Substitutions in a nanobody against a Brochothrix DUF1462 protein

The starting design is a nanobody modelled against a DUF1462 domain-containing protein from Brochothrix, possibly just one domain of it. Nothing here is measured: every structure and outcome is a computed prediction. Numbering runs sequentially along each chain, with no antibody scheme.

Target: MKKNVDFFVYGATILCPSCVNMPSSKDTEEWLRAAIGRKFPDQLFSVTYIDIYSPPEDDIHLNMAHQIIEEDLFYPVVVVDNEILTEGQPRLKKVYRYMEDNGYTPVSRKKENVI

Starting nanobody: QVQLVESGGGLVQAGGSLRLSCAASRSTSPIFLMGWYRQAPGKQRELVADIDFVGDTEYADSVKGRFTIARDNAKNTAYLQMNSLKPEDTAVYYCNAALNPSLTNLLWGQGTQVTVSS

The two are predicted to dock like this:
Amino acid sequence: MKKNVDFFVYGATILCPSCVNMPSSKDTEEWLRAAIGRKFPDQLFSVTYIDIYSPPEDDIHLNMAHQIIEEDLFYPVVVVDNEILTEGQPRLKKVYRYMEDNGYTPVSRKKENVI
Amino acid sequence: QVQLVESGGGLVQAGGSLRLSCAASRSTSPIFLMGWYRQAPGKQRELVADIDFVGDTEYADSVKGRFTIARDNAKNTAYLQMNSLKPEDTAVYYCNAALNPSLTNLLWGQGTQVTVSS
Repeated sequence: MKKNVDFFVYGATILCPSCVNMPSSKDTEEWLRAAIGRKFPDQLFSVTYIDIYSPPEDDIHLNMAHQIIEEDLFYPVVVVDNEILTEGQPRLKKVYRYMEDNGYTPVSRKKENVI
Repeated sequence: QVQLVESGGGLVQAGGSLRLSCAASRSTSPIFLMGWYRQAPGKQRELVADIDFVGDTEYADSVKGRFTIARDNAKNTAYLQMNSLKPEDTAVYYCNAALNPSLTNLLWGQGTQVTVSS
């Protein structure tokens, strides 16, 4: 039986002044949730956004947010099973590989044929 | 309002090259996916290539190895380098862009004719 995969996207709302037209960490969380849902339809999972400067008070999220700030990691940081999967803008291939390794069945990417 | 401005089409001999450009004017938000579709007379529109905001690409099998898509996020502009062109590449090429993270708010360009003569 596959386990439900729960991703956490840690980030902040502050963008660098030279990062014109870059998605926010929150936009990245929404994008990731939508991309996974299209690739693995009808299979339960979650993606949750955590602000590293206002994390939930549980120890797991507090410790991860502290680590990201203290080590100056590139957010957004994607975390699953309390381990960092990616830092910086996530690569979908790595996320999809993780899902497949956890028993999720992918579909072919829908071709964007628009009439 | 966001508009896609396309350029770079035209008439070319088989084996030649063209470079298409597509710029999203007046965008105040990120563009999450940009790409080209093409439609030849009497055929359905088909994906040629697309590229997301992190740089991951997808290509139709018929163009893989000959076409390269790239984007400049700072300019919200995508480029399609088309090499080793064949008569079957003749079509109207439409740029599109996704304006939201879920890729459901799509904008389309006016289309650019590419004609490859033998």

The nanobody's CDR1 lies along the target's Asn21–Pro23 loop, with framework Asn73, Ala74 and Asn76 also meeting target Asn21. CDR2 rests against the target's helical Trp31 and loop residue Gln89, while CDR3 follows the Trp31 helix from Asp27 to Arg38. All substitutions are in the nanobody, and each variant is compared with the parent sequence, the best design so far.

1. What does Phe32→Leu do in CDR1? Prediction: the variant ranks level with the starting design. Leucine keeps phenylalanine's contact with target Pro23 and trades Asp27 for Trp31, so an aromatic ring seems dispensable here.

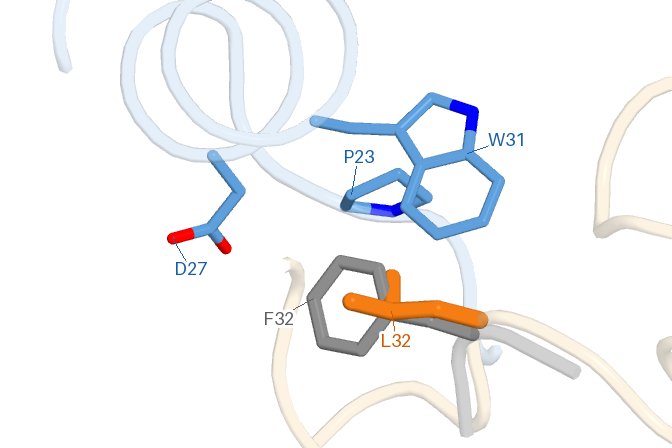
Phe32→Leu beside target Pro23, Asp27 and Trp31, with the old side chain gray, the new one orange and target residues blue. These views use one predicted model apiece and draw its polar contacts as dashes; only those that persist from model to model count as bonds in the text.

2. How do Pro30→Arg and Phe32→Tyr in CDR1 fare with Leu103→Tyr in CDR3? Prediction: the ranking hardly moves. Arg30 still covers the target's Asn21–Pro23 loop, adding a hydrogen bond to the Met22 backbone and a salt bridge to Asp27. Tyr103 gains target Trp31, while Tyr32 loses target Asp27. The new bonds bring no net benefit.

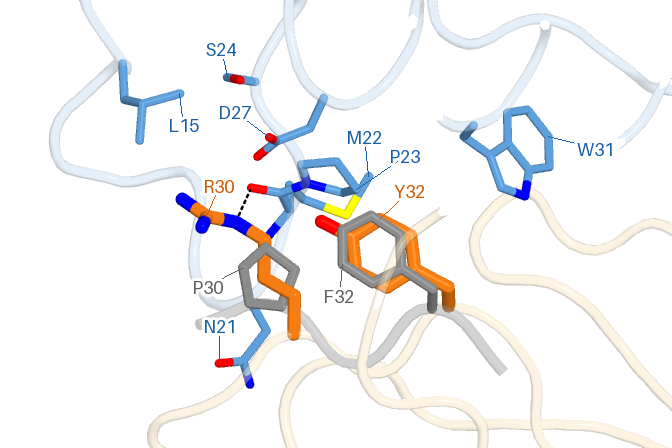
Pro30→Arg and Phe32→Tyr near target Asn21, Met22, Pro23, Asp27 and Trp31.

3. What follows from Ser102→Pro in CDR3? Prediction: the variant is strongly disfavored by the calculation. Serine's backbone hydrogen-bonds to target Arg38, whereas the proline variant cannot be placed reliably. Proline's ring restricts the backbone and may prevent the loop from fitting along the helix.

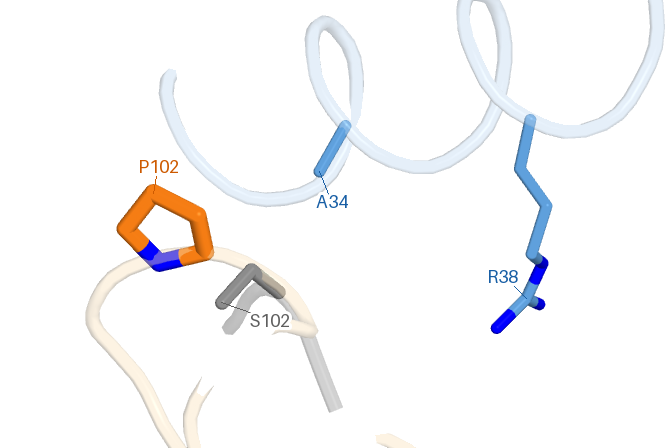
Ser102→Pro with target Ala34 and Arg38.

4. What about Ser27→Asn in CDR1, with Asp50→Asn and Asp56→Thr in CDR2? Prediction: the variant ties with the parent sequence. Before and after, nanobody residue 27 only grazes target Asn21, residue 50 has no lasting partner, and residue 56 skims the target around Leu92. Such marginal contacts probably leave little to lose.

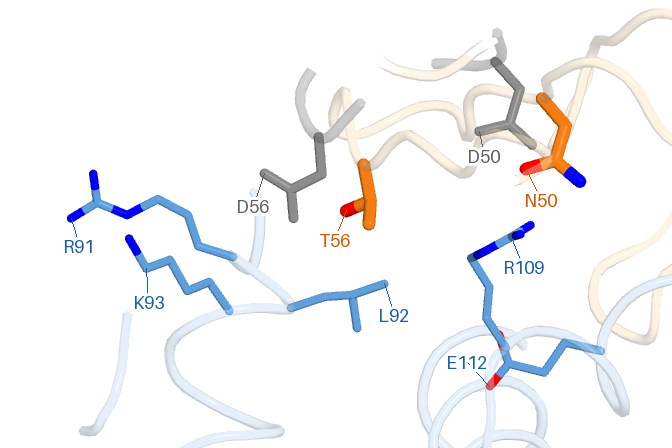
Asp56→Thr and Asp50→Asn with target Arg91, Leu92, Lys93, Arg109 and Glu112.

5. How does Asp56→Glu in CDR2 compare? Prediction: it outperforms the starting design in silico and becomes the parent sequence. Aspartate only brushes the target's Arg91–Lys93 stretch. Glutamate lies against Arg91 and Lys93 and hydrogen-bonds to the backbone of Leu92 and Lys93, and the nanobody's Thr57 gains a backbone bond to Lys93. The charge is unchanged, so the extra methylene probably helps by improving reach into this basic patch.

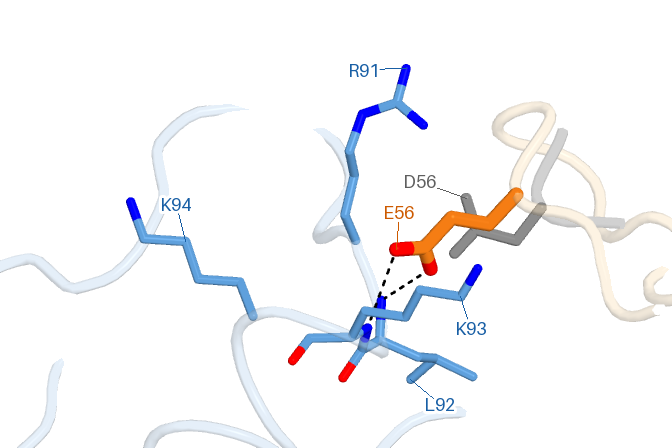
Asp56→Glu beside target Arg91, Leu92, Lys93 and Lys94.

6. What happens with Leu33→Met, Asp52→Lys and Ser102→Tyr, one in each CDR? Prediction: the variant ranks far lower. No dependable arrangement emerges. In the parent, Leu33 has no steady partner, Asp52 touches target Trp31, and Ser102 grazes target Ala34 and Arg38. Charge reversal at 52 or bulk at 102 could be responsible, but their effects cannot be separated.

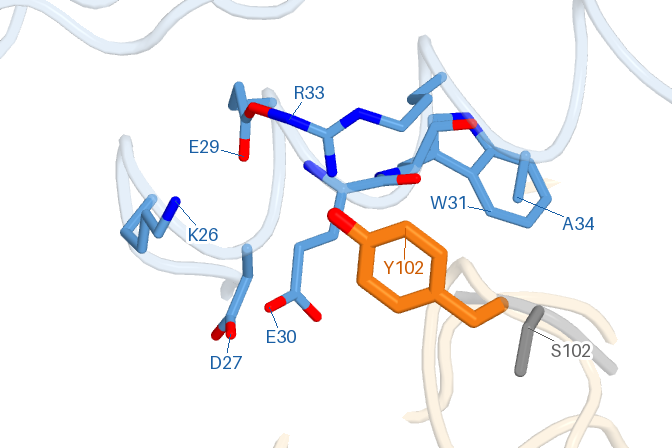
Ser102→Tyr, overlaid on the parent's pose, near target Asp27, Glu30, Trp31 and Ala34.

7. What comes of Phe32→Trp in CDR1 with Phe53→Tyr in CDR2? Prediction: the pair underperforms badly in silico. Both rings keep their target partners, including Pro23 and Trp31, but the nanobody shifts. Its Glu56 loses the bonds to target Leu92 and Lys93, and its Asn73 the bond to target Asn21. Extra bulk or the new hydroxyl may push it away from these anchors.

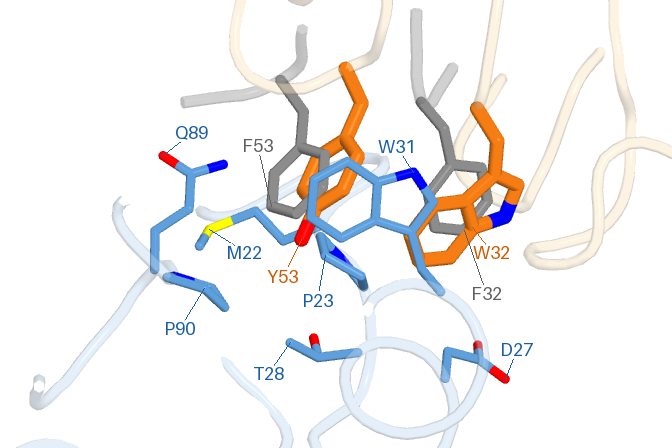
Phe53→Tyr and Phe32→Trp among target Pro23, Asp27, Trp31 and Gln89.

8. Where do Asp52→Asn and Glu56→Asp in CDR2, plus Leu106→Thr in CDR3, leave the design? Prediction: it ranks about the same, and the parent stays. Asn52 retains target Trp31, while Thr106 gives up target Ile115. Asp56 loses target Lys93 but keeps the Leu92 backbone bond and forms a salt bridge with Arg91. In this combination the shorter acid does reach the patch, which may explain the tie.

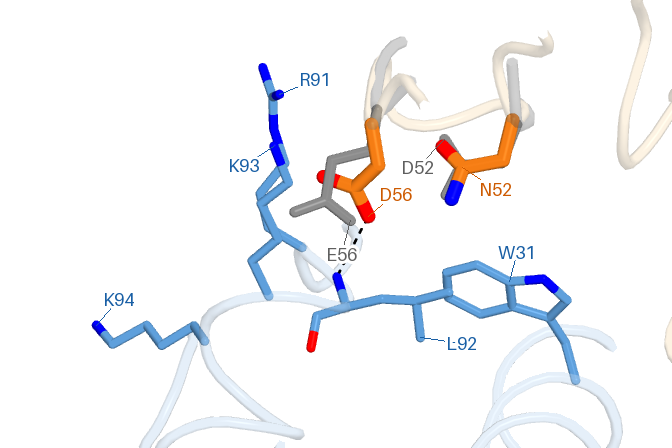
Glu56→Asp and Asp52→Asn with target Trp31, Arg91, Leu92 and Lys93.

9. How do Leu33→Asp, Thr57→Tyr and Ser102→Ile, spread across the CDRs, perform? Prediction: they are disfavored by the calculation. Asp33 gains a hydrogen bond to target Trp31, and Ile102 settles against target Ala34. However, the backbone bonds from nanobody residue 57 to target Lys93 and from Pro101 to target Arg38 disappear, perhaps outweighing those gains.

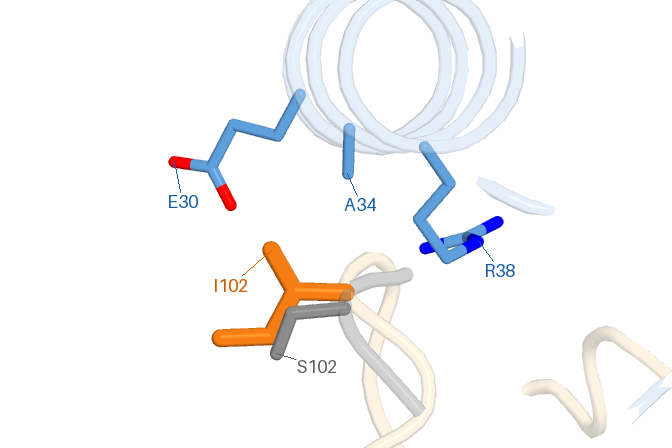
Ser102→Ile facing target Glu30, Ala34 and Arg38.

10. What is the effect of Leu33→Met in CDR1 with Val54→His and Glu56→Tyr in CDR2? Prediction: the variant falls far lower in the ranking. Met33 finds no steady partner, and His54 trades target Arg91 for Trp31 and Pro90. Tyr56 leans on target Leu92 and Tyr96 without glutamate's charge or backbone bonds, and nanobody Thr57 lets go of target Lys93. Losing this polar anchor is a plausible cause.

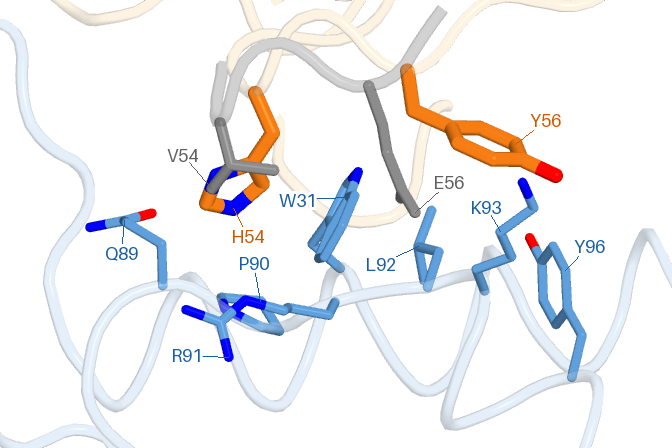
Val54→His and Glu56→Tyr near target Trp31, Gln89, Pro90, Leu92 and Tyr96.

11. What does Phe32→Tyr in CDR1 do alone? Prediction: the calculation has no clear preference, so phenylalanine stays. Tyrosine keeps target Pro23 and Trp31 and loses Asp27. As with leucine, that last contact appears expendable.

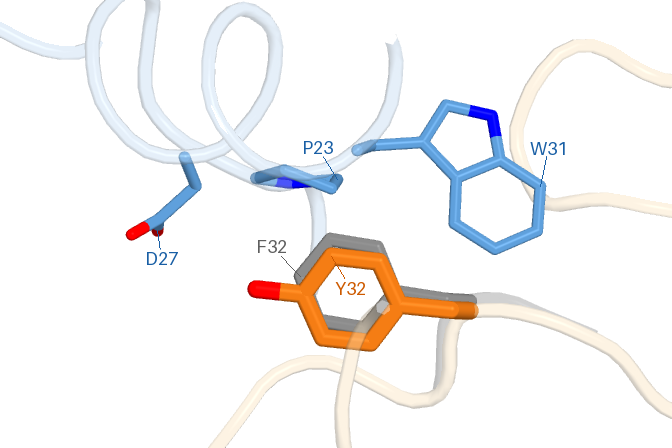
Phe32→Tyr beside target Pro23, Asp27 and Trp31.

12. How does Ser29→Gly in CDR1 combine with Leu103→Tyr in CDR3? Prediction: the variant ranks higher and is the new parent sequence. Leu103 meets only target Arg38, whereas tyrosine also lies against Trp31 and hydrogen-bonds to it. Gly29 brushes target Asn21, which its neighbor Pro30 now contacts again. Tyrosine's ring and hydroxyl suit its site, but it also appears in the tied variant 2, so glycine's flexibility may contribute.

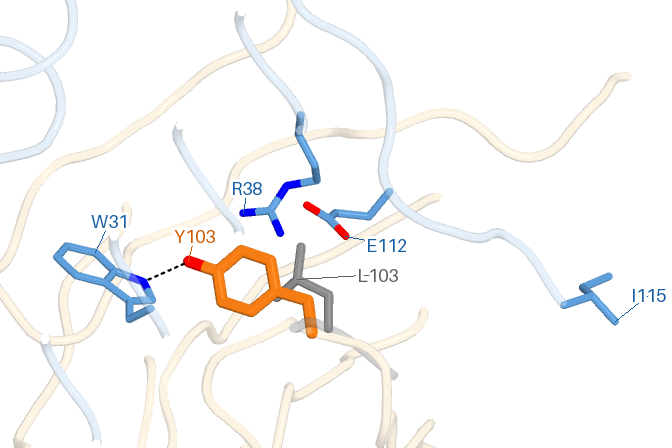
Leu103→Tyr with target Trp31, Arg38, Glu112 and Ile115.

13. What results from Pro30→Arg in CDR1 with Asp52→Phe and Glu56→Asp in CDR2? Prediction: the calculation heavily disfavors the variant. Its placement is uncertain, so the parent's contacts with the target's Asn21–Pro23 loop, Trp31 and Arg91–Lys93 cannot be traced. Arg30 and Asp56 are each tolerated in earlier combinations, which casts suspicion, without proof, on a bulky ring at 52.

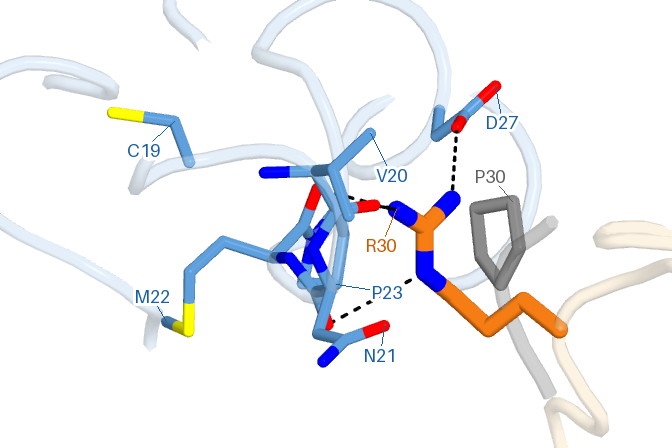
Pro30→Arg near target Asn21, Met22, Pro23 and Asp27.

14. How does Pro30→Asn in CDR1 rank? Prediction: it comes out much lower than the parent sequence. Proline spans target Asn21, Met22 and Pro23. Asparagine keeps only Pro23 and hydrogen-bonds to Asp27, while nanobody Phe53 loses target Gln89. A polar bond seems a poor exchange for broad coverage of the loop, which arginine preserves in variant 2.

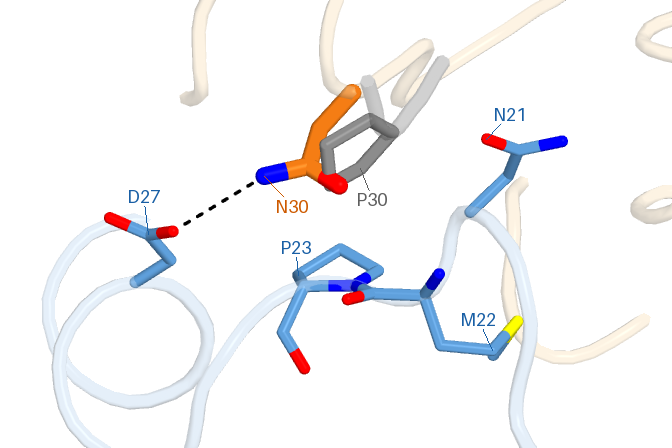
Pro30→Asn against target Asn21, Met22, Pro23 and Asp27.

15. What do Pro30→Thr and Phe32→Lys do together in CDR1? Prediction: the variant greatly underperforms in silico. The model finds no convincing way to seat it. Both original side chains offer nonpolar surface to target Pro23, and polar or charged replacements may undermine that patch despite the nearby acidic Asp27.

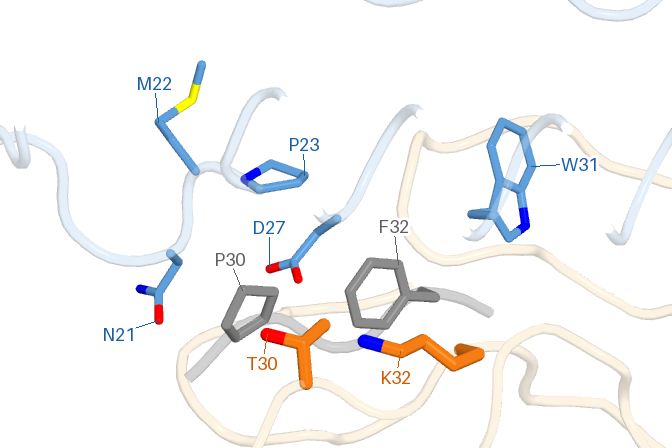
Pro30→Thr and Phe32→Lys with target Asn21, Met22, Pro23, Asp27 and Trp31.

16. What about Phe32→Trp, Val54→Pro and Pro101→Leu, one per CDR? Prediction: this variant ranks lower. Trp32 adds target Trp31, Pro54 makes a backbone bond to target Arg91, and Leu101 loses target Asp27. Nanobody Pro30 and Tyr103 also stop resting on target Met22 and Trp31, respectively. These mixed changes do not single out a cause.

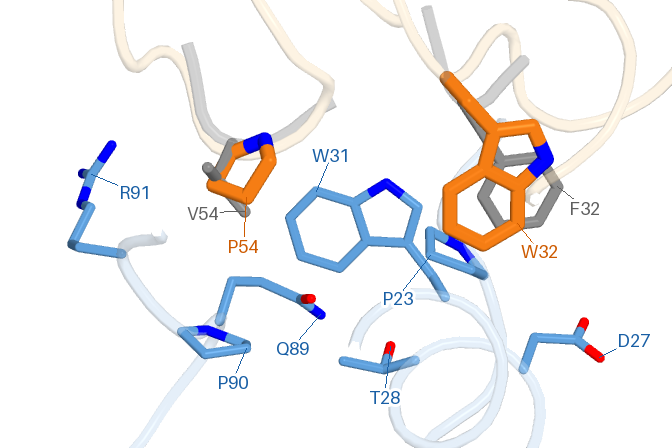
Val54→Pro and Phe32→Trp near target Pro23, Asp27, Trp31, Gln89 and Arg91.

17. How does Pro30→Thr in CDR1 fare with Asp50→Tyr and Glu58→Ser in CDR2? Prediction: it underperforms the parent in silico. Thr30 keeps target Pro23 but swaps close packing against Asn21 and Met22 for bonds to their backbone. Tyr50 reaches target Val114, while Asp50's salt bridge and Glu58's contact with target Arg109 vanish. Either the altered loop coverage or the missing acids could matter.

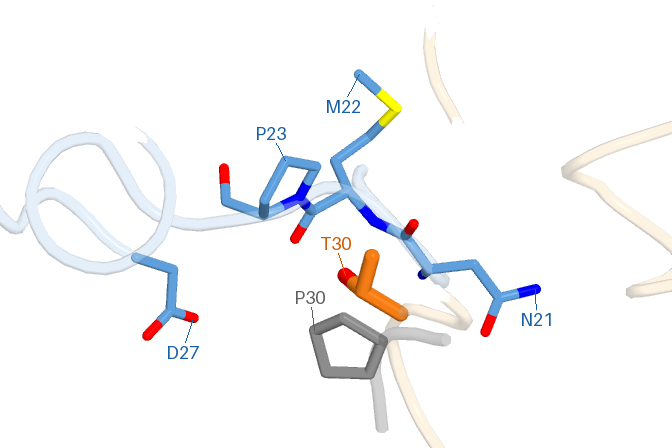
Pro30→Thr beside target Asn21, Met22, Pro23 and Asp27.

18. What follows from Phe32→Tyr in CDR1 with Asp52→Asn and Phe53→Trp in CDR2? Prediction: the variant is favored by the calculation and replaces the parent sequence. Trp53 keeps target Pro23, Trp31 and Gln89 and extends to Met22, Thr28 and Pro90. Tyr32 trades target Asp27 for Trp31, which Asn52 still touches. The larger indole probably fills the space between the target's helix and loops. The other two substitutions appear earlier in tied variants, although Trp53 is never tested alone.

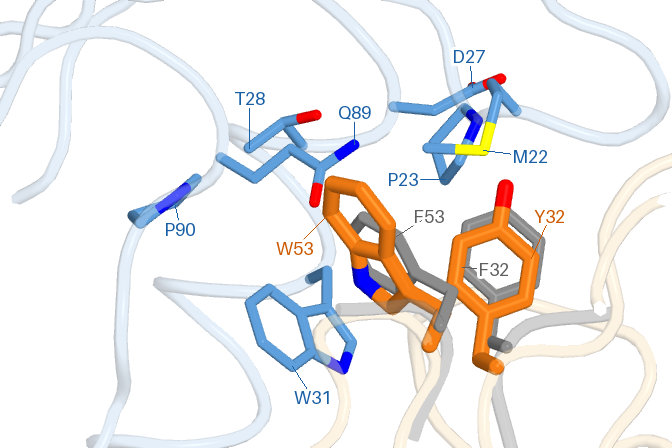
Phe53→Trp and Phe32→Tyr among target Met22, Pro23, Thr28, Trp31, Gln89 and Pro90.

19. How do Asp50→Phe, Asn52→Lys and Val54→Ile in CDR2 compare? Prediction: the variant ranks far lower. No trustworthy complex forms in the model. In the parent, Asp50 has no steady partner, while Asn52 and Val54 both meet target Trp31. Enlarging all three may crowd the loop, and Lys52 echoes variant 6.

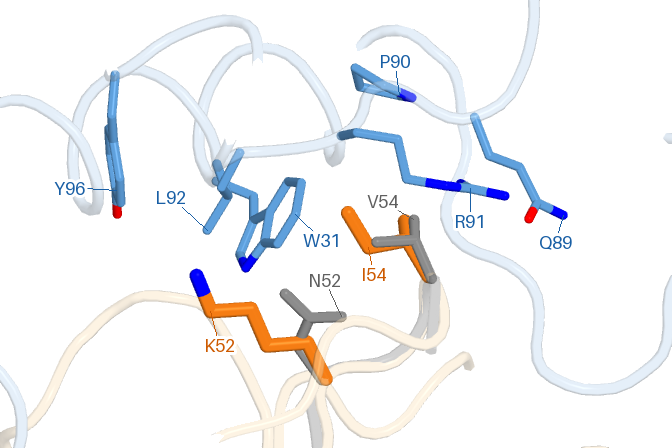
Val54→Ile and Asn52→Lys, overlaid on the parent's pose, near target Trp31, Gln89, Pro90 and Arg91.

The best design is variant 18, which carries Ser29→Gly, Phe32→Tyr, Asp52→Asn, Phe53→Trp, Asp56→Glu and Leu103→Tyr. It ranks far higher than the start, and its interface is predicted with confidence.

Final nanobody: QVQLVESGGGLVQAGGSLRLSCAASRSTGPIYLMGWYRQAPGKQRELVADINWVGETEYADSVKGRFTIARDNAKNTAYLQMNSLKPEDTAVYYCNAALNPSYTNLLWGQGTQVTVSS

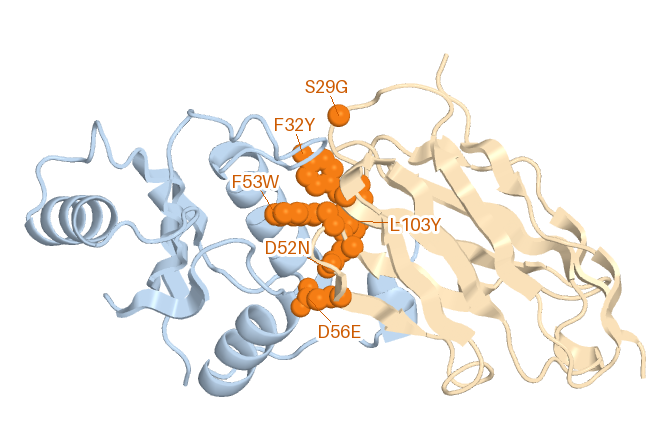
The final complex, with the target pale blue, the nanobody pale orange and side chains that differ from the start as orange spheres.

The predictions favor a binder that surrounds target Trp31. That means tryptophan at nanobody position 53, tyrosine at 103, a compact aspartate or asparagine at 52, and the original Val54 and Pro101. Position 32 accepts phenylalanine, tyrosine or leucine against target Pro23. Proline at 30, beside Gly29, covers the target's Asn21–Pro23 loop, with the framework holding Asn21. An acid at 56, preferably glutamate, reaches the backbone of the target's Arg91–Lys93 patch, while nanobody Glu58 and Asp61 pair with target Arg109.

The clearest substitutions to avoid are asparagine at 30 and proline in place of the small, flexible serine at 102. Threonine at 30, tryptophan or lysine at 32, lysine or phenylalanine at 52, tyrosine at 56 and bulky residues at 102 occur only in lower-ranked combinations, so the case against each is less certain.